Interviewer: What is the target?

Designer: A bacterial polyketide cyclase, or possibly one domain of it.

Interviewer: The target sequence is: MWTTAETATTPLPRDRVWEAVRDLHTGALTYSGADGFELHGPFAVGTELTVTPEGQESIRSTIAVLEPGRTYADVTEFGDVRLTFRYDLEDGPGDDTAGEPAGTVVRYSLTIDGPGADAVGPELGPQISADFPESLAALLAESERRAGRSRLDA

The starting binder, a 66-residue miniprotein, is: LLSLFDSPEDFVEFLRAAFRAASSSKSAIEYLEELAKRVPPEVRPEVEDLAERFRRIYERRRRRAQ

Here is the predicted structure of the unmutated complex.
Amino acid sequence: MWTTAETATTPLPRDRVWEAVRDLHTGALTYSGADGFELHGPFAVGTELTVTPEGQESIRSTIAVLEPGRTYADVTEFGDVRLTFRYDLEDGPGDDTAGEPAGTVVRYSLTIDGPGADAVGPELGPQISADFPESLAALLAESERRAGRSRLDA
Amino acid sequence: LLSLFDSPEDFVEFLRAAFRAASSSKSAIEYLEELAKRVPPEVRPEVEDLAERFRRIYERRRRRAQ
């Protein structure tokens, strides 16, 4: 098994970040730098989705983990290699001295497992995950823009 | 690495599934460009196309950020 993760924070409440993660993976949300998603059934474990990276041909994946407000993961298998792309959301610590509310800590991770993982992981894993800082930052920036738009529209 | 897959075509399908947002990473694009030189000729155009599409978007984004 080979794994890596990128972590970022936002002042947004966890439920607002979750809405962005959900809406991205159900196809309701698109933004520059995001993969396109098309869900082929209910938003539930076992449902297939089509993933279309910007400017690329589509691929298929399957929802493997879904814990509302907390975790989303999809999995793709190719012979002896399995790829899991995962979001984890946690409440931030807050700042008691400044009276700041808790924000959200977001982790985006790749896990490579299966019989081929020891060969694939060290060789390809760093390159497969090289975009994670920018991709995670783009998700959080879009989540914050959506939060601002909702307040203005309301 | 290729020997882990049933065929060169399966390896290309794996690359497509794995490299979702490489357009945000110059090093990932460079890796794919070099990999295209080492894959069998029958799948080389597909790996070249994958890398070229990421490169095009990467360069477009850099121009806008400047």

Where do they meet?

Designer: Between the target's strands, carrying Ile59, Phe78 and Phe85, and a helical stretch carrying Val120, Leu124 and Ile128. The binder's first helix and following loop lie across this hydrophobic surface, while its third helix meets the polar target loop around Glu54 and Gln56. All structures and binding effects here are computed, not measured.

Interviewer: Which way does D10E+A17I+F19L shift affinity?

Designer: Upward, by prediction, so this becomes the baseline. The binder's longer Glu10 rests on target Phe78, which aspartate only grazed. Ile17 offers more hydrophobic surface to target Ile59 and Phe78, and Leu19 keeps the contacts with target Gln127 and Ile128. Binder Arg20 trades its salt bridge to target Asp74 for hydrogen bonds to Gln56 and Thr76. Fuller packing may explain the gain.

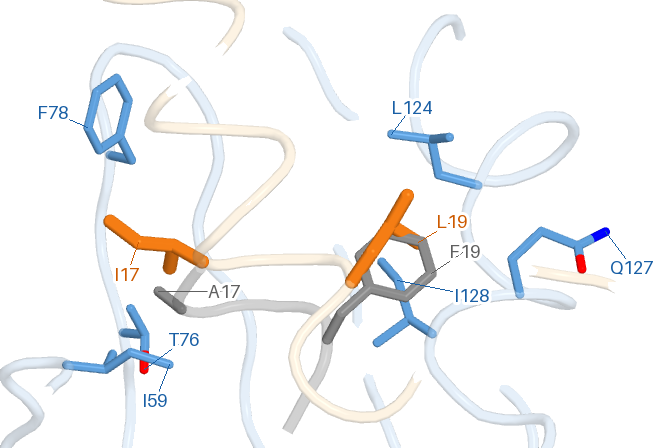
A17I and F19L near target Ile59, Phe78, Gln127 and Ile128, with old side chains gray, new ones orange and target residues blue. Each close-up shows one of several predicted models, with close polar atoms joined by dashes; the text goes by what most predictions agree on, which may be fewer bonds.

Interviewer: Would I regret ordering L1N+S25L?

Designer: Probably; predicted binding is far worse, with no reliable placement of the binder. Its Leu1 covered target Ala119, Val120 and Leu124, a greasy patch that polar asparagine should suit poorly. Its Ser25 only brushed target Ala130, though either mutation could be responsible.

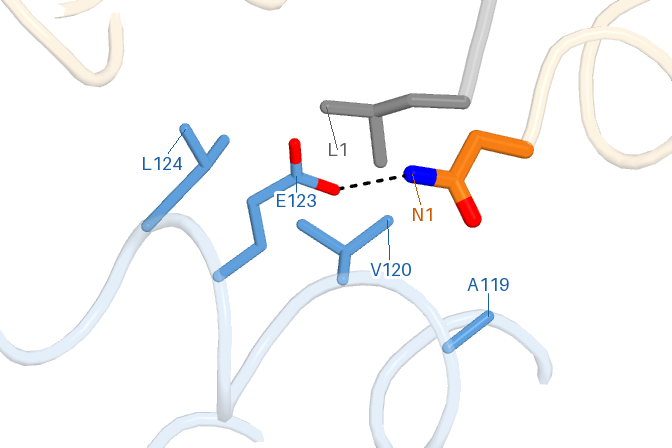
L1N beside target Ala119, Val120, Glu123 and Leu124.

Interviewer: How would a binder carrying S23T+I57V fare?

Designer: Likely better, and it becomes the baseline. Binder Ser23 hydrogen-bonded to target Gln56; threonine, with its extra methyl, packs against Pro53 and Gln56 instead. The smaller Val57 lies against target Glu54 rather than Gly55. Binder Arg20 also regains its salt bridge to target Asp74, so the pair may seat this region better.

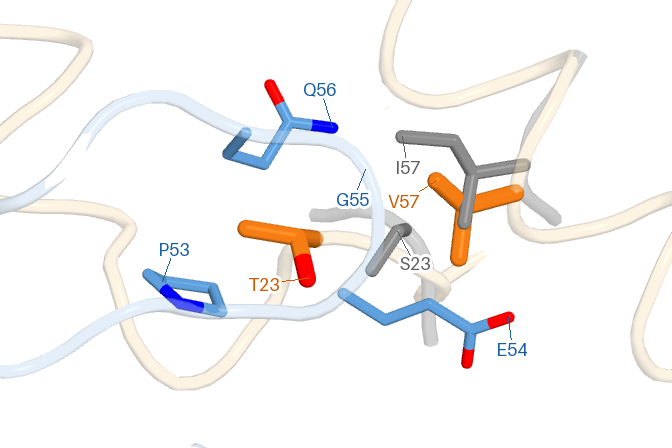
S23T and I57V along target Pro53, Glu54, Gly55 and Gln56.

Interviewer: Is L2Y+S3E+A21P+S27V worth keeping?

Designer: Yes, predicted binding improves, and all four mutations enter the baseline. Binder Pro21 nestles against target Phe85, Ile128 and Phe132, which alanine only skimmed. Its ring plausibly fills that hydrophobic space while stiffening the loop. Val27 gives up serine's hydrogen bond to target Gln127 and leans on Ala130. Binder positions 2 and 3 make no lasting contact before or after.

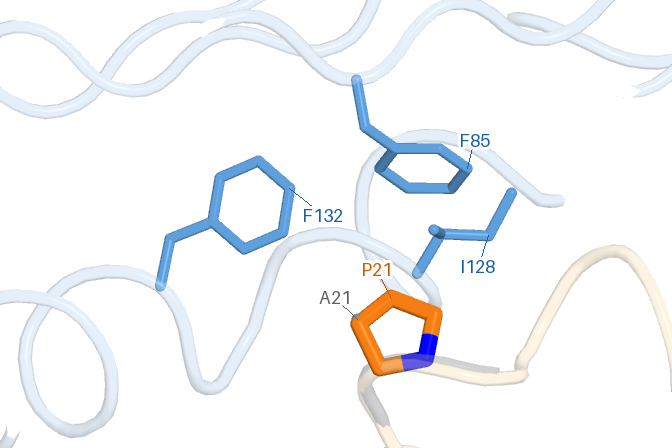
A21P among target Phe85, Ile128 and Phe132.

Interviewer: What's the likely effect of E30D+F54H+R61K?

Designer: A large predicted loss. Binder Arg61 packed on target Gly33 and formed a salt bridge with Glu54; lysine keeps the charge but hardly reaches either, perhaps for want of arginine's long, broad tip. Binder His54 likewise makes little of phenylalanine's contact with target Gln56. Binder position 30 stays off the interface.

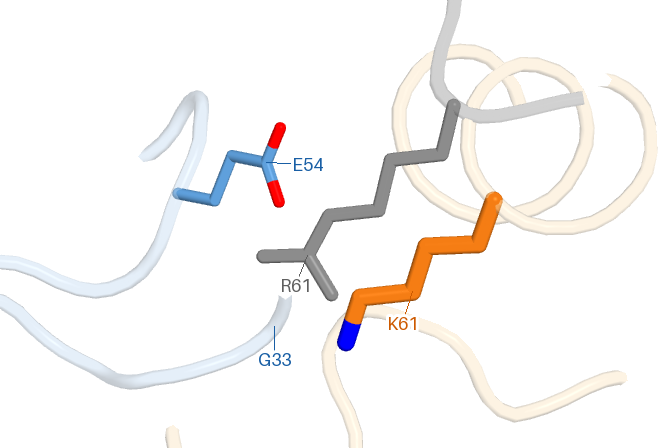
R61K beside target Gly33 and Glu54.

Interviewer: Is F5W+F14N+A18E+R38Q deleterious?

Designer: Yes, severely so in the prediction, which finds no dependable pose. Binder Phe14 spanned target Phe78, Val81, Val120 and Leu124, and Ala18 sat against Ile128. Asparagine and glutamate would put polar groups on that hydrophobic surface. Gln38 also removes the charge that paired with target Glu123, and Trp5 enlarges a ring resting on target Phe78.

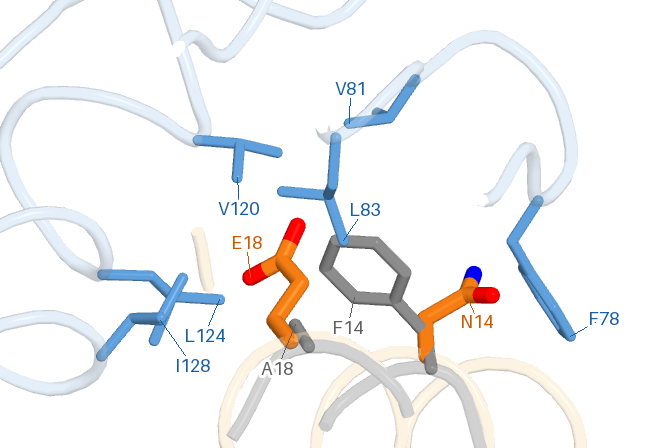
F14N and A18E, laid onto the baseline's pose, near target Phe78, Val81, Val120, Leu124 and Ile128.

Interviewer: Where does E3D+S24A+P45E+F54Q send affinity?

Designer: Sharply downward, by prediction, and the binder's position becomes uncertain. Binder Phe54 lay against target Gln56, and flexible glutamine may be a poor substitute for its flat ring. Binder Ser24 only grazed target Asp131, while Glu3 and Pro45 had no steady contact, though effects on the fold remain possible.

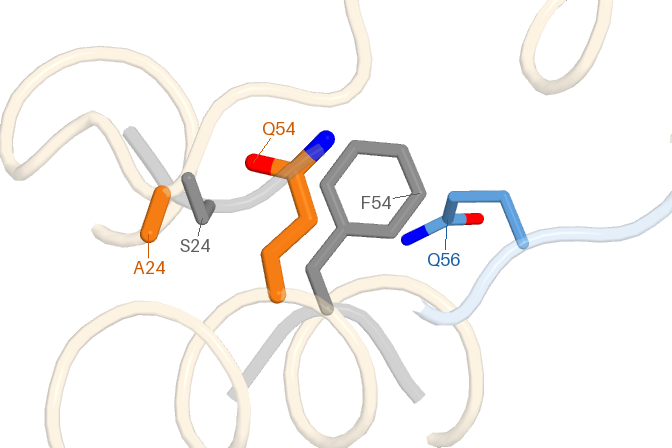
F54Q and S24A, with target Gln56.

Interviewer: Would F5I+L35H+R60T be an order to regret?

Designer: Probably; computed binding is much worse. Binder Ile5 loses phenylalanine's contact with target Phe78, and short, neutral Thr60 cannot keep arginine's salt bridge to target Glu54. His35 only brushes target Glu123, as leucine did. The losses on both flanks may add up.

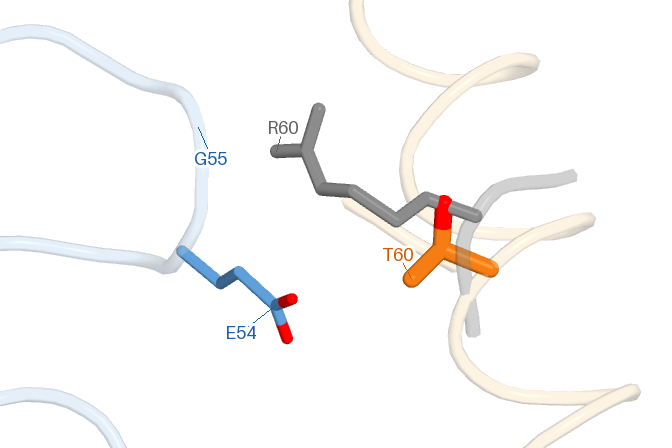
R60T near target Glu54 and Gly55.

Interviewer: How does V27A+I29V+E30D+P45E compare with the baseline?

Designer: Likely worse. Binder Val27 packed against target Ala130, whereas the smaller alanine only skims Ala130 and Gln127. That is the one visible loss. The other mutations lie off the interface and could act through the binder's fold.

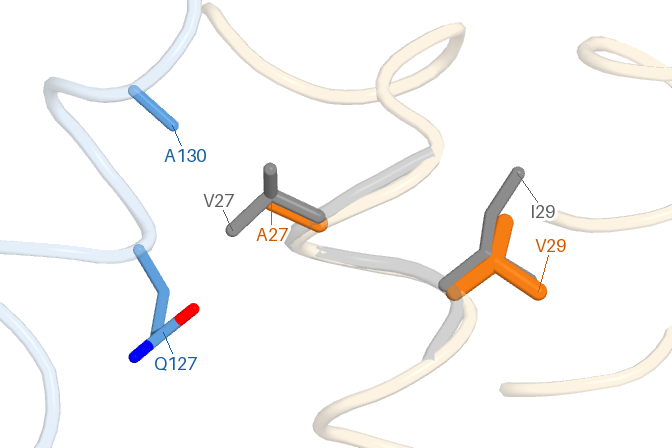
V27A and I29V, with target Gln127 and Ala130.

Interviewer: Would L4Q+A28V be worth adopting?

Designer: No, predicted binding declines. Both residues actually make firmer contact than before, binder Gln4 with target Ala119 and Val28 with target Gln127. But binder Leu1, Ala22 and Val27 lose their contacts with target Ala119, Ile128 and Ala130, respectively. The added bulk at 28 may push its neighbors away.

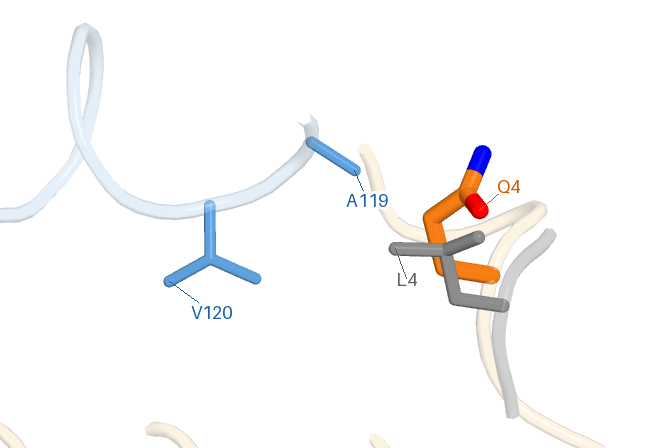
L4Q beside target Ala119 and Val120.

Interviewer: What should I expect from F14Y+R16Y+Y31Q+F54I?

Designer: A large predicted loss, with no convincing pose. Tyr14 would bring a hydroxyl into the hydrophobic patch that phenylalanine filled. Binder Arg16 hydrogen-bonded to the backbone of target Glu57 and Ser58, which tyrosine is unlikely to reproduce. The variant also removes the rings of binder Tyr31, which lay across target Glu123, Leu124 and Gln127, and Phe54, which met target Gln56.

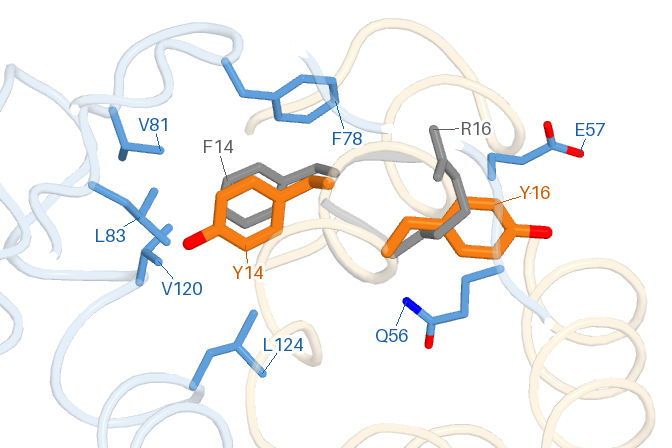
F14Y and R16Y near target Gln56, Glu57, Phe78, Val81, Val120 and Leu124.

Interviewer: Does L4Q+S24G harm binding?

Designer: No, it is predicted to be about neutral, and the baseline stays. Binder Gln4 again packs on target Ala119 as Leu1 loses that contact. Gly24 gives up only a glancing touch on target Asp131. Since L4Q is tolerated here, A28V is the likelier cause of the earlier decline.

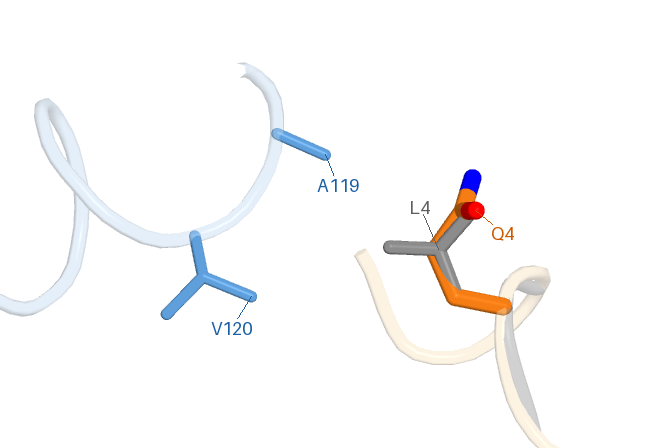
L4Q with target Ala119 and Val120.

Interviewer: In which direction does F5L+E10A+A28M+R38Y move affinity?

Designer: Steeply downward in the model, which cannot place the binder with confidence. Binder Phe5 and Glu10 both rested on target Phe78, and both shrink. Tyr38 lacks the charge for arginine's salt bridge to target Glu123. Met28 may crowd a spot where alanine just touched target Gln127.

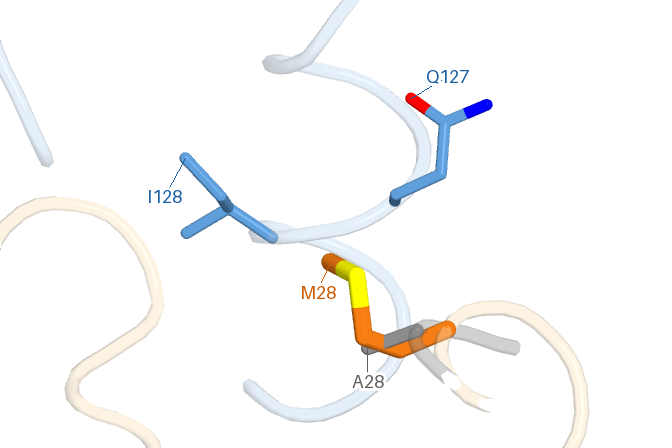
A28M near target Gln127 and Ile128.

Interviewer: Would I be sorry to order F5L+E10W+Y31K?

Designer: Probably; predicted binding is far worse, and the pose shifts. Binder Trp10 reaches target Val81 as well as Phe78, but Leu5 loses Phe78. Lys31 gives up tyrosine's hydrogen bond to target Glu123 and its packing on Leu124, lying against Gln127 and Ala130 instead. Binder Leu1 also leaves target Ala119 and Val120. The new contacts apparently cannot make up for these.

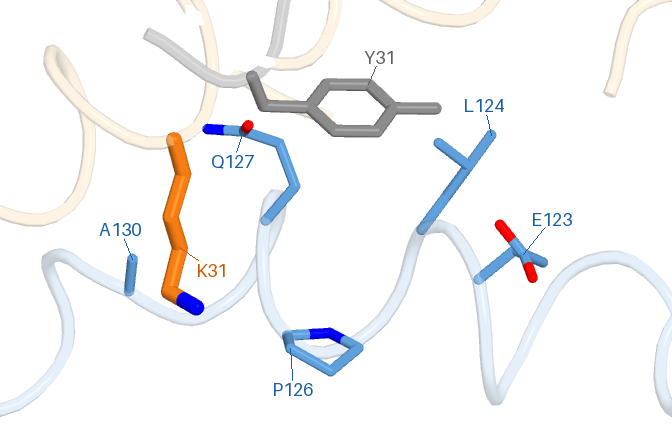
Y31K along target Glu123, Leu124, Gln127 and Ala130.

Interviewer: How would L4A+L15I fare?

Designer: Likely much worse, which the contacts explain poorly. Binder Ile15 still packs on target Leu124, and Ala4 grazes target Ala119 much as leucine did. Binder Leu1 loses Ala119, but that also happened in the neutral variant. Isoleucine's branching near the backbone might disturb the first helix.

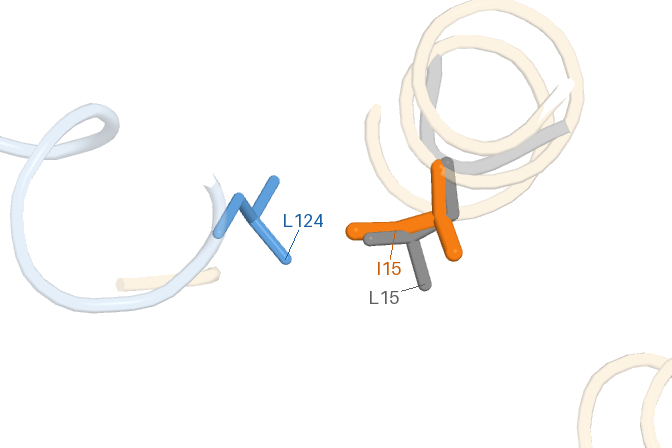
L15I against target Leu124.

Interviewer: Is L1W+F14I+L35E one to keep?

Designer: No, predicted binding falls steeply. Binder Trp1 loses target Ala119 but keeps leucine's other contacts and hydrogen-bonds to Glu123. Ile14 reaches only target Phe78, giving up Val81, Val120 and Leu124, so being hydrophobic seems insufficient there. Glu35 sets a negative charge beside target Glu123, whose salt bridge with binder Arg38 disappears.

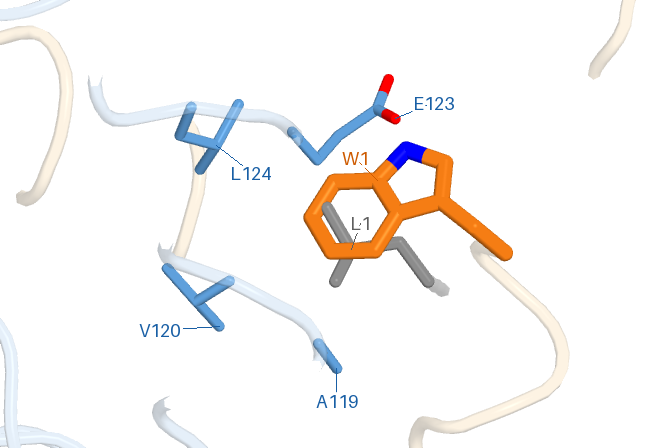
L1W beside target Ala119, Val120, Glu123 and Leu124.

Interviewer: What is L19Y+S25V+A28G+R64L likely to do?

Designer: Cause a large loss in predicted binding. Binder Val25 touches target Asp131 but cannot make serine's hydrogen bond, and Leu64 forfeits arginine's salt bridge to target Glu54. Gly28 loses a faint contact with target Gln127 and may loosen its helix. Tyr19 keeps leucine's partners, target Gln127 and Ile128, so the lost polar pairings are the clearer suspects.

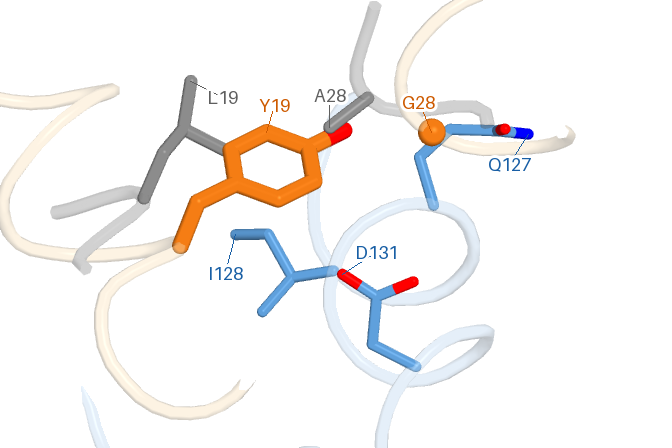
L19Y and A28G near target Gln127, Ile128 and Asp131.

Interviewer: Which design comes out best overall?

Designer: The one combining D10E+A17I+F19L, S23T+I57V and L2Y+S3E+A21P+S27V. It is predicted to bind far better than the start, with a confidently modelled interface.

Its sequence is: LYELFDSPEEFVEFLRIALRPATSSKVAIEYLEELAKRVPPEVRPEVEDLAERFRRVYERRRRRAQ

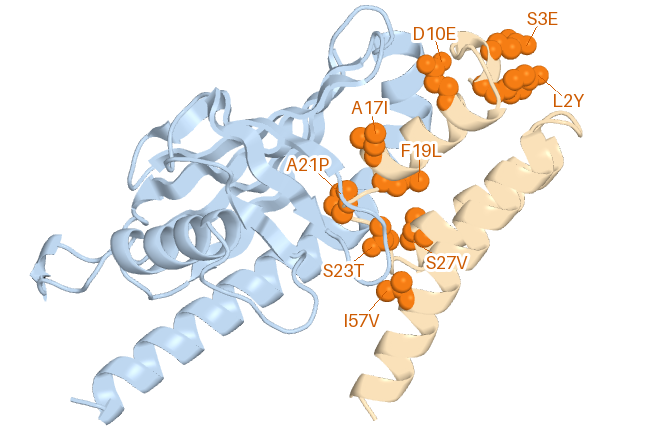
The final complex, with the target pale blue, the binder pale orange and side chains that differ from the start as orange spheres.

Interviewer: What does this target want from a binder?

Designer: No mutation is tested alone, so each preference is an inference. The predictions favor a well-filled hydrophobic center: binder Phe14 bridging target Phe78 and Leu124, Ile17 on Ile59 and Phe78, Ala18 and Leu19 on Ile128, and Pro21 against Phe85 and Phe132. Around it they favor leucine at binder positions 1 and 15, aromatic rings at 5, 31 and 54, and compact Thr23 and Val27.

At the rim they favor matched polar partners: binder Arg20 for target Asp74, Ser25 for Asp131, Arg38 for Glu123, Arg16 for the backbone at Glu57 and Ser58, and arginines 60, 61 and 64 for Glu54.

They argue against polar groups in the hydrophobic center, negative charge beside target Glu123, resizing binder Ala28, and giving up those rings or arginines, even for similar side chains.